# Mutants of an antibody Fv against a bacterial ABM domain-containing protein

Target, a bacterial ABM domain-containing protein: MLVRIVKMSFEPTKIEEFLANFETVKEKIRNFEGCNFLELYRDQNTTNIFFTYSYWNSEDDLNNYRHSDLFNSVWAKTKPMFNAKPEAWSVDKIASLK

Starting Fv, with the heavy chain (HC) and light chain (LC) each numbered sequentially: VH: EVQLVQSGAEVKKPGSSVKVSCKASGGSTDSPYASWVRQAPGQGLEWMGGILLIFDETNYAQKFQGRVTITADESTSTAYMELSSLRSEDTAVYYCARLLSLDGGWKPSWGQGTLVTVSS VL: NFMLTQPHSVSESPGKTVTISCTRSSGSIGRNPVYWYQQRPGSAPTTVIYRNNKRPSGVPDRFSGSIDSSSNSASLTISGLKTEDEADYYCQSYGSSPTEMVFGGGTKLTVL

All structures and binding outcomes described here are computed predictions rather than measurements.

## HC Ile54 to Trp and LC Pro98 to Gln

The mutant combining HC Ile54 to Trp with LC Pro98 to Gln is predicted to bind worse than the starting Fv, which remains the parent sequence. In CDR-H2, Ile54 rests against target Trp75 and Pro86, whereas Trp leaves Pro86 and spreads over target Phe71, Asn72, Trp75, Ala76 and Lys79. In CDR-L3, Gln98 adds hydrogen bonding to target Arg66. However, HC Asp56 loses its salt bridge to target Lys85, so the new contacts may come at the expense of existing ones.

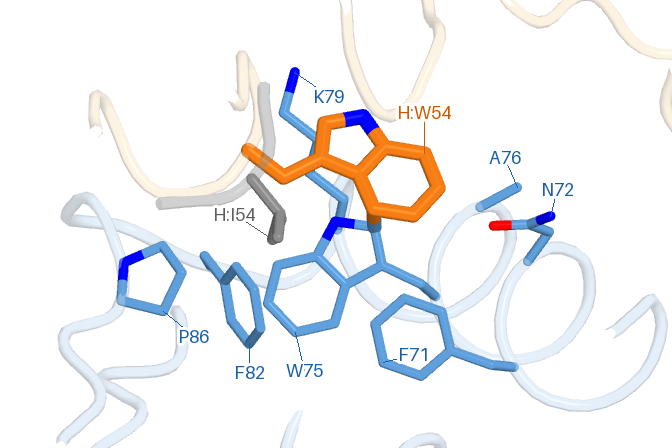
HC Ile54 (gray) to Trp (orange), with target residues including Trp75, Lys79 and Pro86 in blue. Only one of the repeated predictions is pictured each time, with dashes for its possible hydrogen bonds; the text goes by what most predictions agree on, which may be fewer bonds.

## HC Glu57 to Trp and LC Tyr94 to Ser

Together, HC Glu57 to Trp and LC Tyr94 to Ser are predicted to destabilize the complex greatly, and both are discarded. In the parent sequence, Glu57 of CDR-H2 grazes target Arg4 and Arg66, while Tyr94 of CDR-L3 lies against target His67. The mutant cannot be placed reliably on the target, so its contacts are unknown. Losing an acid near the arginines, losing the tyrosine ring or adding bulk could each contribute.

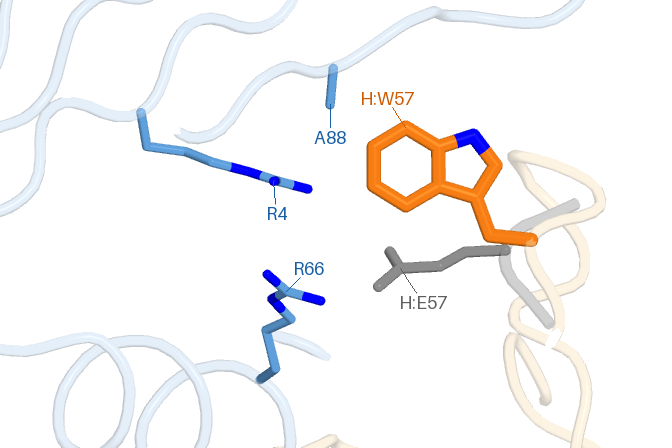
HC Glu57 to Trp, overlaid on the parent pose beside target Arg4, Arg66 and Ala88.

## HC Trp106 to Phe

HC Trp106 to Phe is predicted to be harmless, but brings no advantage and is not kept. Both CDR-H3 residues contact target Asp69, Asn72 and Ser73 and make a backbone hydrogen bond to Asp69. The smaller ring no longer reaches target Ala76 and, lacking the indole NH, loses the hydrogen bond to Ser73. A new hydrogen bond between LC Asn32 and target Asn64 may compensate.

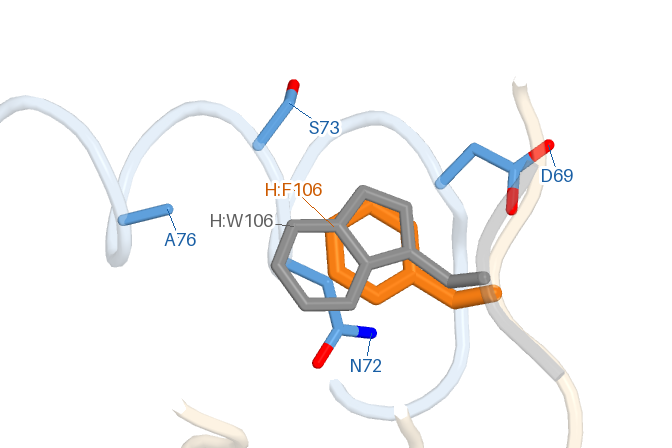
HC Trp106 to Phe, with target Asp69, Asn72, Ser73 and Ala76.

## HC Tyr33 to His

With HC Tyr33 to His, the modelled interface improves, and this mutant becomes the parent sequence. Tyr33 in CDR-H1 only brushes target His67, and its replacement has no persistent contact, so direct interactions do not explain the gain. The smaller ring may let neighbouring loops settle differently. LC Asn32 gains a hydrogen bond to target Asn64 and LC Arg51 shifts from target His67 to Asp69, although LC Arg31 loses some contact with target Ser58 and Asp60.

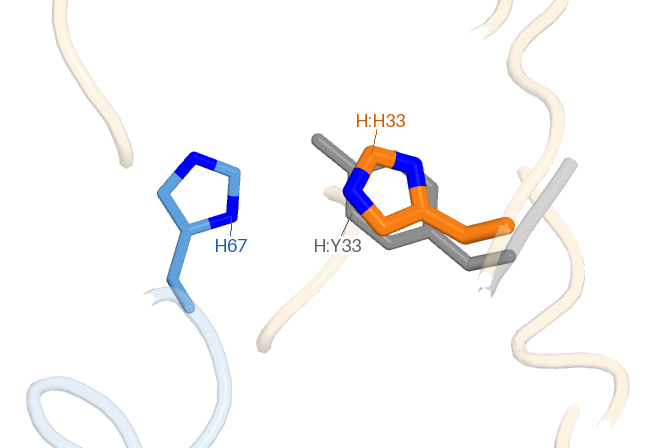
HC Tyr33 to His, beside target His67.

## LC Thr99 to Asn

LC Thr99 to Asn is predicted to stabilize the complex and is carried forward. Thr99 in CDR-L3 has no lasting contact with the target, and Asn only just reaches target His67. The benefit is probably indirect, since CDR-H1 gains packing: HC Asp30 against target Ala76, HC Pro32 against target Phe71 and HC His33 against target Arg66. LC Arg51 meanwhile gives up a salt bridge to target Asp69.

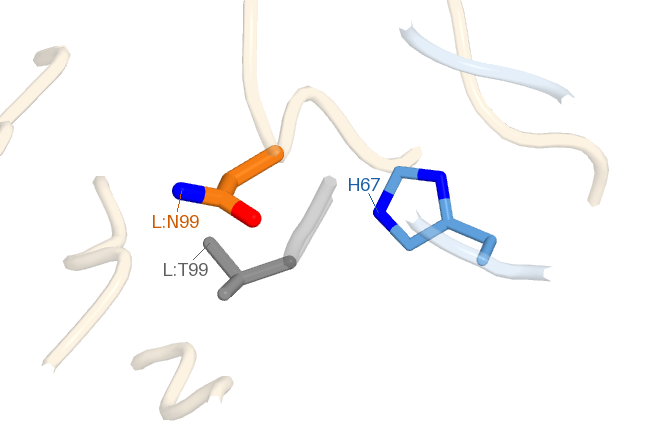
LC Thr99 to Asn, beside target His67.

## HC Glu57 to Tyr

The modelled interaction gets much weaker with HC Glu57 to Tyr, and the parent sequence stands. Glu57 now forms a salt bridge with target Arg4, which a neutral aromatic ring cannot reproduce. No dependable binding orientation emerges for the mutant, leaving the mechanism uncertain. Still, this mutation is harmful on its own in the prediction and echoes the mutant containing HC Trp57, suggesting that the site needs the charge, cannot fit a ring, or both.

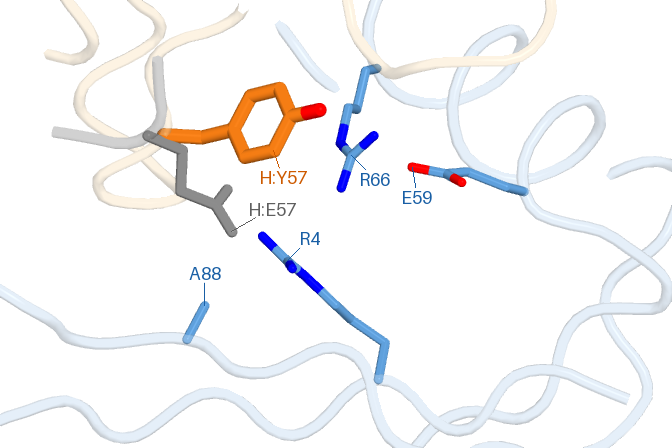
HC Glu57 to Tyr, overlaid on the parent pose near target Arg4, Glu59, Arg66 and Ala88.

## HC His33 to Leu and LC Tyr94 to Thr

Pairing HC His33 to Leu with LC Tyr94 to Thr is predicted to be harmful, so neither is kept. HC Leu33 preserves packing against target Arg66 and His67, but cannot make the hydrogen bond that His33 now forms with the Arg66 backbone. LC Thr94 still touches target His67 and adds a hydrogen bond to target Asn64. Nearby, HC Asp30 and Pro32 lose contact with target Ala76 and Asn72, respectively. A looser CDR-H1 is a plausible cause, though either mutation could be responsible.

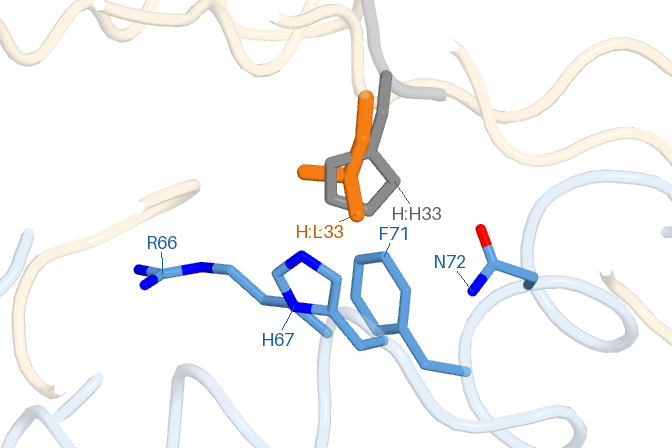
HC His33 to Leu, with target Arg66, His67, Phe71 and Asn72.

## LC Ser96 to Asn

LC Ser96 to Asn leaves predicted binding about the same, and Ser stays. Either residue at this CDR-L3 position hydrogen bonds to target Asn63 through its backbone, which probably explains why the side chain matters little.

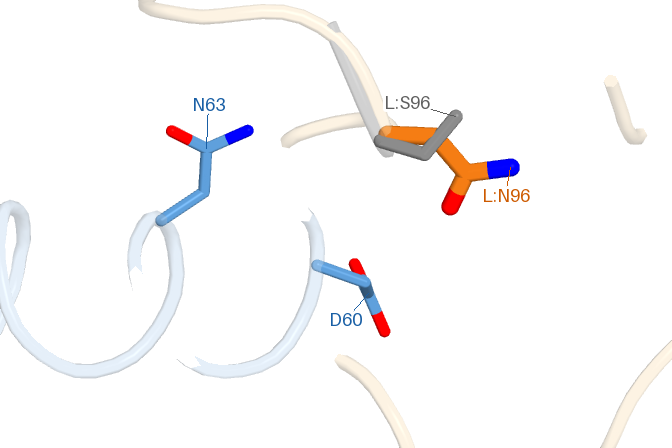
LC Ser96 to Asn, near target Asp60 and Asn63.

## LC Ser96 to His

The LC Ser96 to His mutant is predicted to bind about as well as the parent sequence and does not replace it. His gives up the backbone hydrogen bond to target Asn63 for packing and hydrogen bonding with target Asp60, apparently an even exchange.

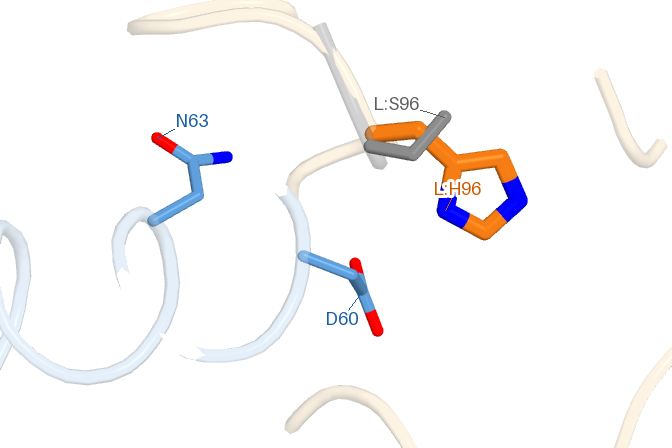
LC Ser96 to His, near target Asp60 and Asn63.

## LC Arg51 to Lys

The modelled interaction is essentially unchanged by LC Arg51 to Lys, which is not adopted. Arg51 in CDR-L2 hydrogen bonds to the backbone of target His67, while Lys forms a salt bridge with target Asp69. Each basic side chain finds a partner, and the alternatives seem to be of similar value.

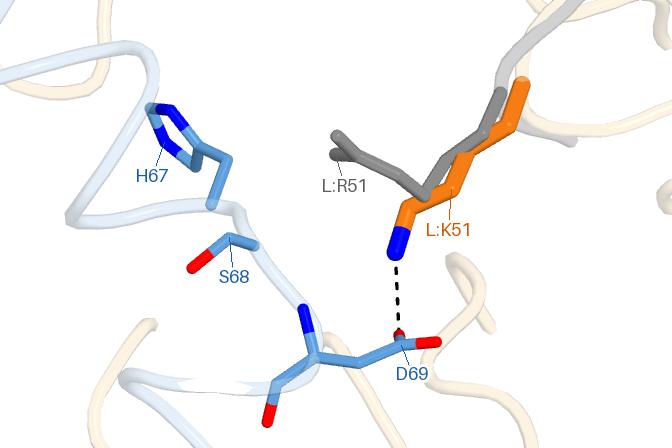
LC Arg51 to Lys, with target His67, Ser68 and Asp69.

## HC Trp106 to Tyr and HC Pro108 to Ile

The modelled interface deteriorates when HC Trp106 to Tyr accompanies HC Pro108 to Ile, and the pair is dropped. Tyr106 keeps much of the ring packing, but loses target Ala76 and hydrogen bonds to the backbone of target Asn72 instead of to Ser73. HC Asp30 also loses Ala76. Neither residue at HC position 108 steadily touches the target, although removing proline could loosen CDR-H3. The two effects cannot be separated.

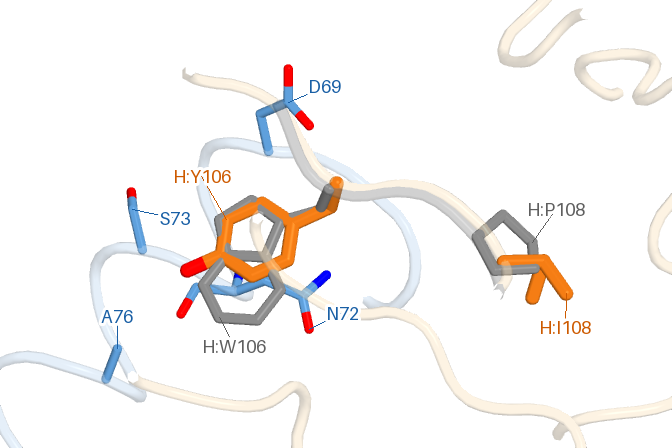
HC Trp106 to Tyr and HC Pro108 to Ile, with target Asp69, Asn72, Ser73 and Ala76.

## HC Asp30 to Pro and HC Ile54 to Val

HC Asp30 to Pro with HC Ile54 to Val is predicted to destabilize the complex, leaving the parent sequence in place. Pro30 in CDR-H1 lacks the contact that Asp makes with target Ala76. Ile54 here lies against target Phe71 and Trp75, whereas the shorter Val meets Trp75 and Pro86. HC His33 and Leu99 also stop packing against target His67. Either a constrained backbone or a smaller hydrophobic side chain might disturb the fit of the HC.

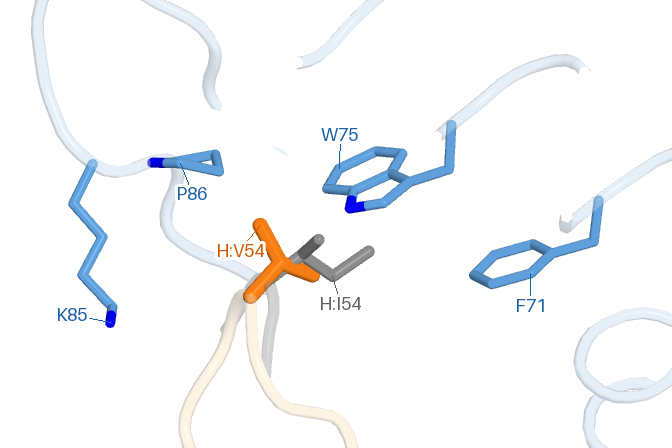
HC Ile54 to Val, with target Phe71, Trp75, Lys85 and Pro86.

## HC Trp106 to Asp

The HC Trp106 to Asp mutant is predicted to bind worse and is set aside. The packing across target Asp69, Asn72, Ser73 and Ala76 disappears, along with the hydrogen bonds. The new carboxylate also sits close to target Asp69, so charge repulsion probably compounds the loss of aromatic surface.

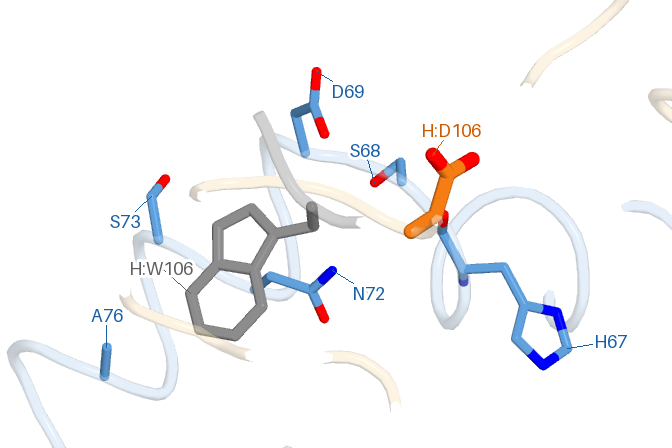
HC Trp106 to Asp, with target residues including Asp69, Asn72, Ser73 and Ala76.

## HC Trp106 to Phe and LC Ser96 to Asn

When HC Trp106 to Phe is combined with LC Ser96 to Asn, the modelled interaction gets weaker, and neither is retained. HC Phe106 again lacks the contact with target Ala76 and the hydrogen bond to target Ser73, while LC Asn96 keeps its backbone bond to target Asn63. Elsewhere, HC His33 and Leu99 lose their packing against target His67. Each mutation is predicted to be neutral alone, but that result for Phe106 comes from the starting Fv. Small costs may add up, or Trp106 may matter more in the present parent sequence.

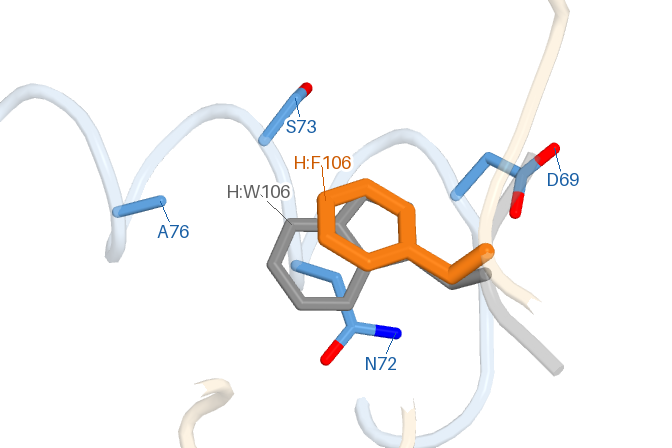
HC Trp106 to Phe in the double mutant, with target Asp69, Asn72, Ser73 and Ala76.

## HC Pro32 to Leu and HC Leu53 to Glu

Together, HC Pro32 to Leu and HC Leu53 to Glu are predicted to be helpful, and both enter the parent sequence. Leu32 in CDR-H1 keeps the contacts of Pro with target Phe71 and Asn72 and extends to Trp75, plausibly covering more of this aromatic patch. Glu53 in CDR-H2 retains the backbone hydrogen bond to target Lys85. Its charge may suit that lysine, although no salt bridge between them appears. LC Gly95 also gains a backbone hydrogen bond to target Asn63. Neither mutation is tested alone, so the credit belongs to the pair.

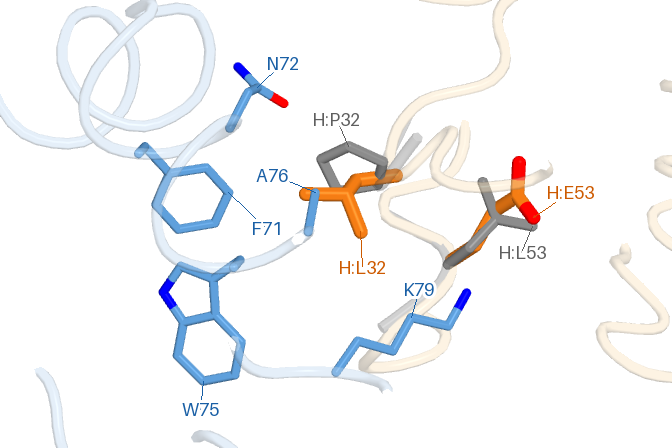
HC Pro32 to Leu and HC Leu53 to Glu, with target residues including Phe71, Asn72 and Trp75.

## LC Ser97 to Gln

LC Ser97 to Gln is predicted to be neutral and is not carried forward. Ser97 in CDR-L3 makes a backbone hydrogen bond to target Asn63, whereas the longer Gln lies against target Glu59 and hydrogen bonds to it. LC Pro98 loses its own contact with Glu59, so gains and losses appear to cancel.

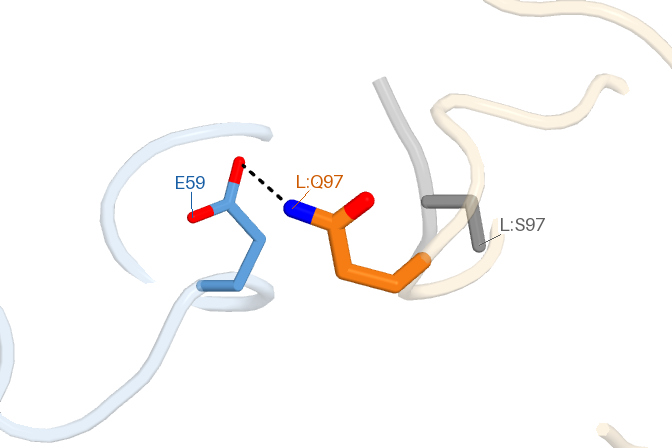
LC Ser97 to Gln, beside target Glu59.

## LC Asn32 to Tyr

With LC Asn32 to Tyr, the modelled interface deteriorates, and Asn is retained. Asn32 in CDR-L1 hydrogen bonds to target Asp60 and Asn64. Tyr packs against both and hydrogen bonds to target Asp60 and Asn63, but HC Leu99 loses target His67 and LC Ser96 loses target Asp60. The bulky ring may displace its neighbours while making contacts of its own.

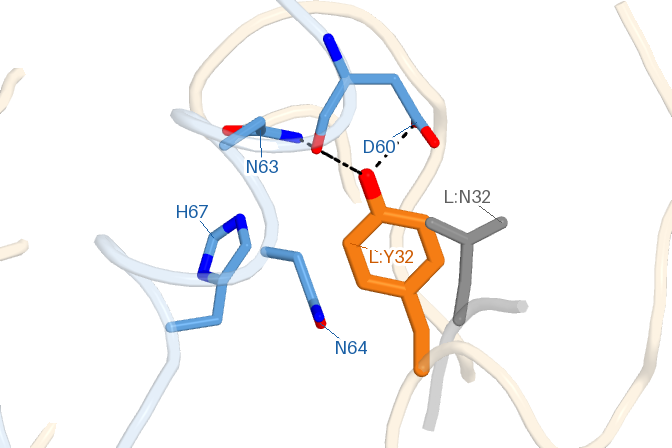
LC Asn32 to Tyr, with target Asp60, Asn63, Asn64 and His67.

## Resulting sequence and target preferences

The best design in the series carries HC Pro32 to Leu, HC Tyr33 to His, HC Leu53 to Glu and LC Thr99 to Asn. Its interface is modelled with confidence, and it is predicted to bind far better than the starting Fv.

Final sequence: VH: EVQLVQSGAEVKKPGSSVKVSCKASGGSTDSLHASWVRQAPGQGLEWMGGILEIFDETNYAQKFQGRVTITADESTSTAYMELSSLRSEDTAVYYCARLLSLDGGWKPSWGQGTLVTVSS VL: NFMLTQPHSVSESPGKTVTISCTRSSGSIGRNPVYWYQQRPGSAPTTVIYRNNKRPSGVPDRFSGSIDSSSNSASLTISGLKTEDEADYYCQSYGSSPNEMVFGGGTKLTVL

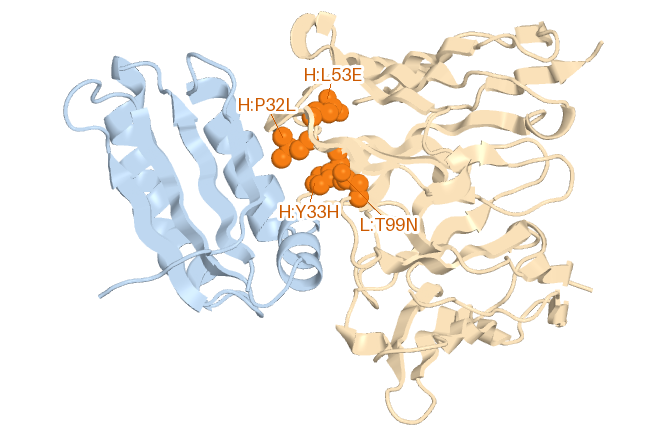
The final complex, with the target pale blue, the binder pale orange and side chains that differ from the start as orange spheres.

The predictions favor a hydrophobic centre in which HC Leu32, Leu52, Ile54 and Phe55 cover the surface around target Phe71, Trp75 and Pro86. Mutants with a larger or smaller residue at HC position 54 fare worse, though each carries another mutation. HC position 106 favors an aromatic ring along the target helix from Asp69 to Ala76, with Trp the most dependable choice.

Around this centre, the preferred design matches the target's charges. HC Glu57 pairs with target Arg4, HC Asp56 with target Lys85, HC framework residue Glu74 with target Lys79 and Lys85, and LC Arg31 with target Asp60 and Asp61. Modestly sized polar side chains are favored at HC His33, LC Asn32 and LC Asn99. LC positions 96 and 97 tolerate the single polar replacements tested, and LC position 51 accepts Arg or Lys.

The predictions argue against an aromatic residue at HC position 57, an acid at HC position 106 and a bulky ring at LC position 32. They also suggest judging each mutation across the whole interface, because a side chain can gain contacts while others lose theirs.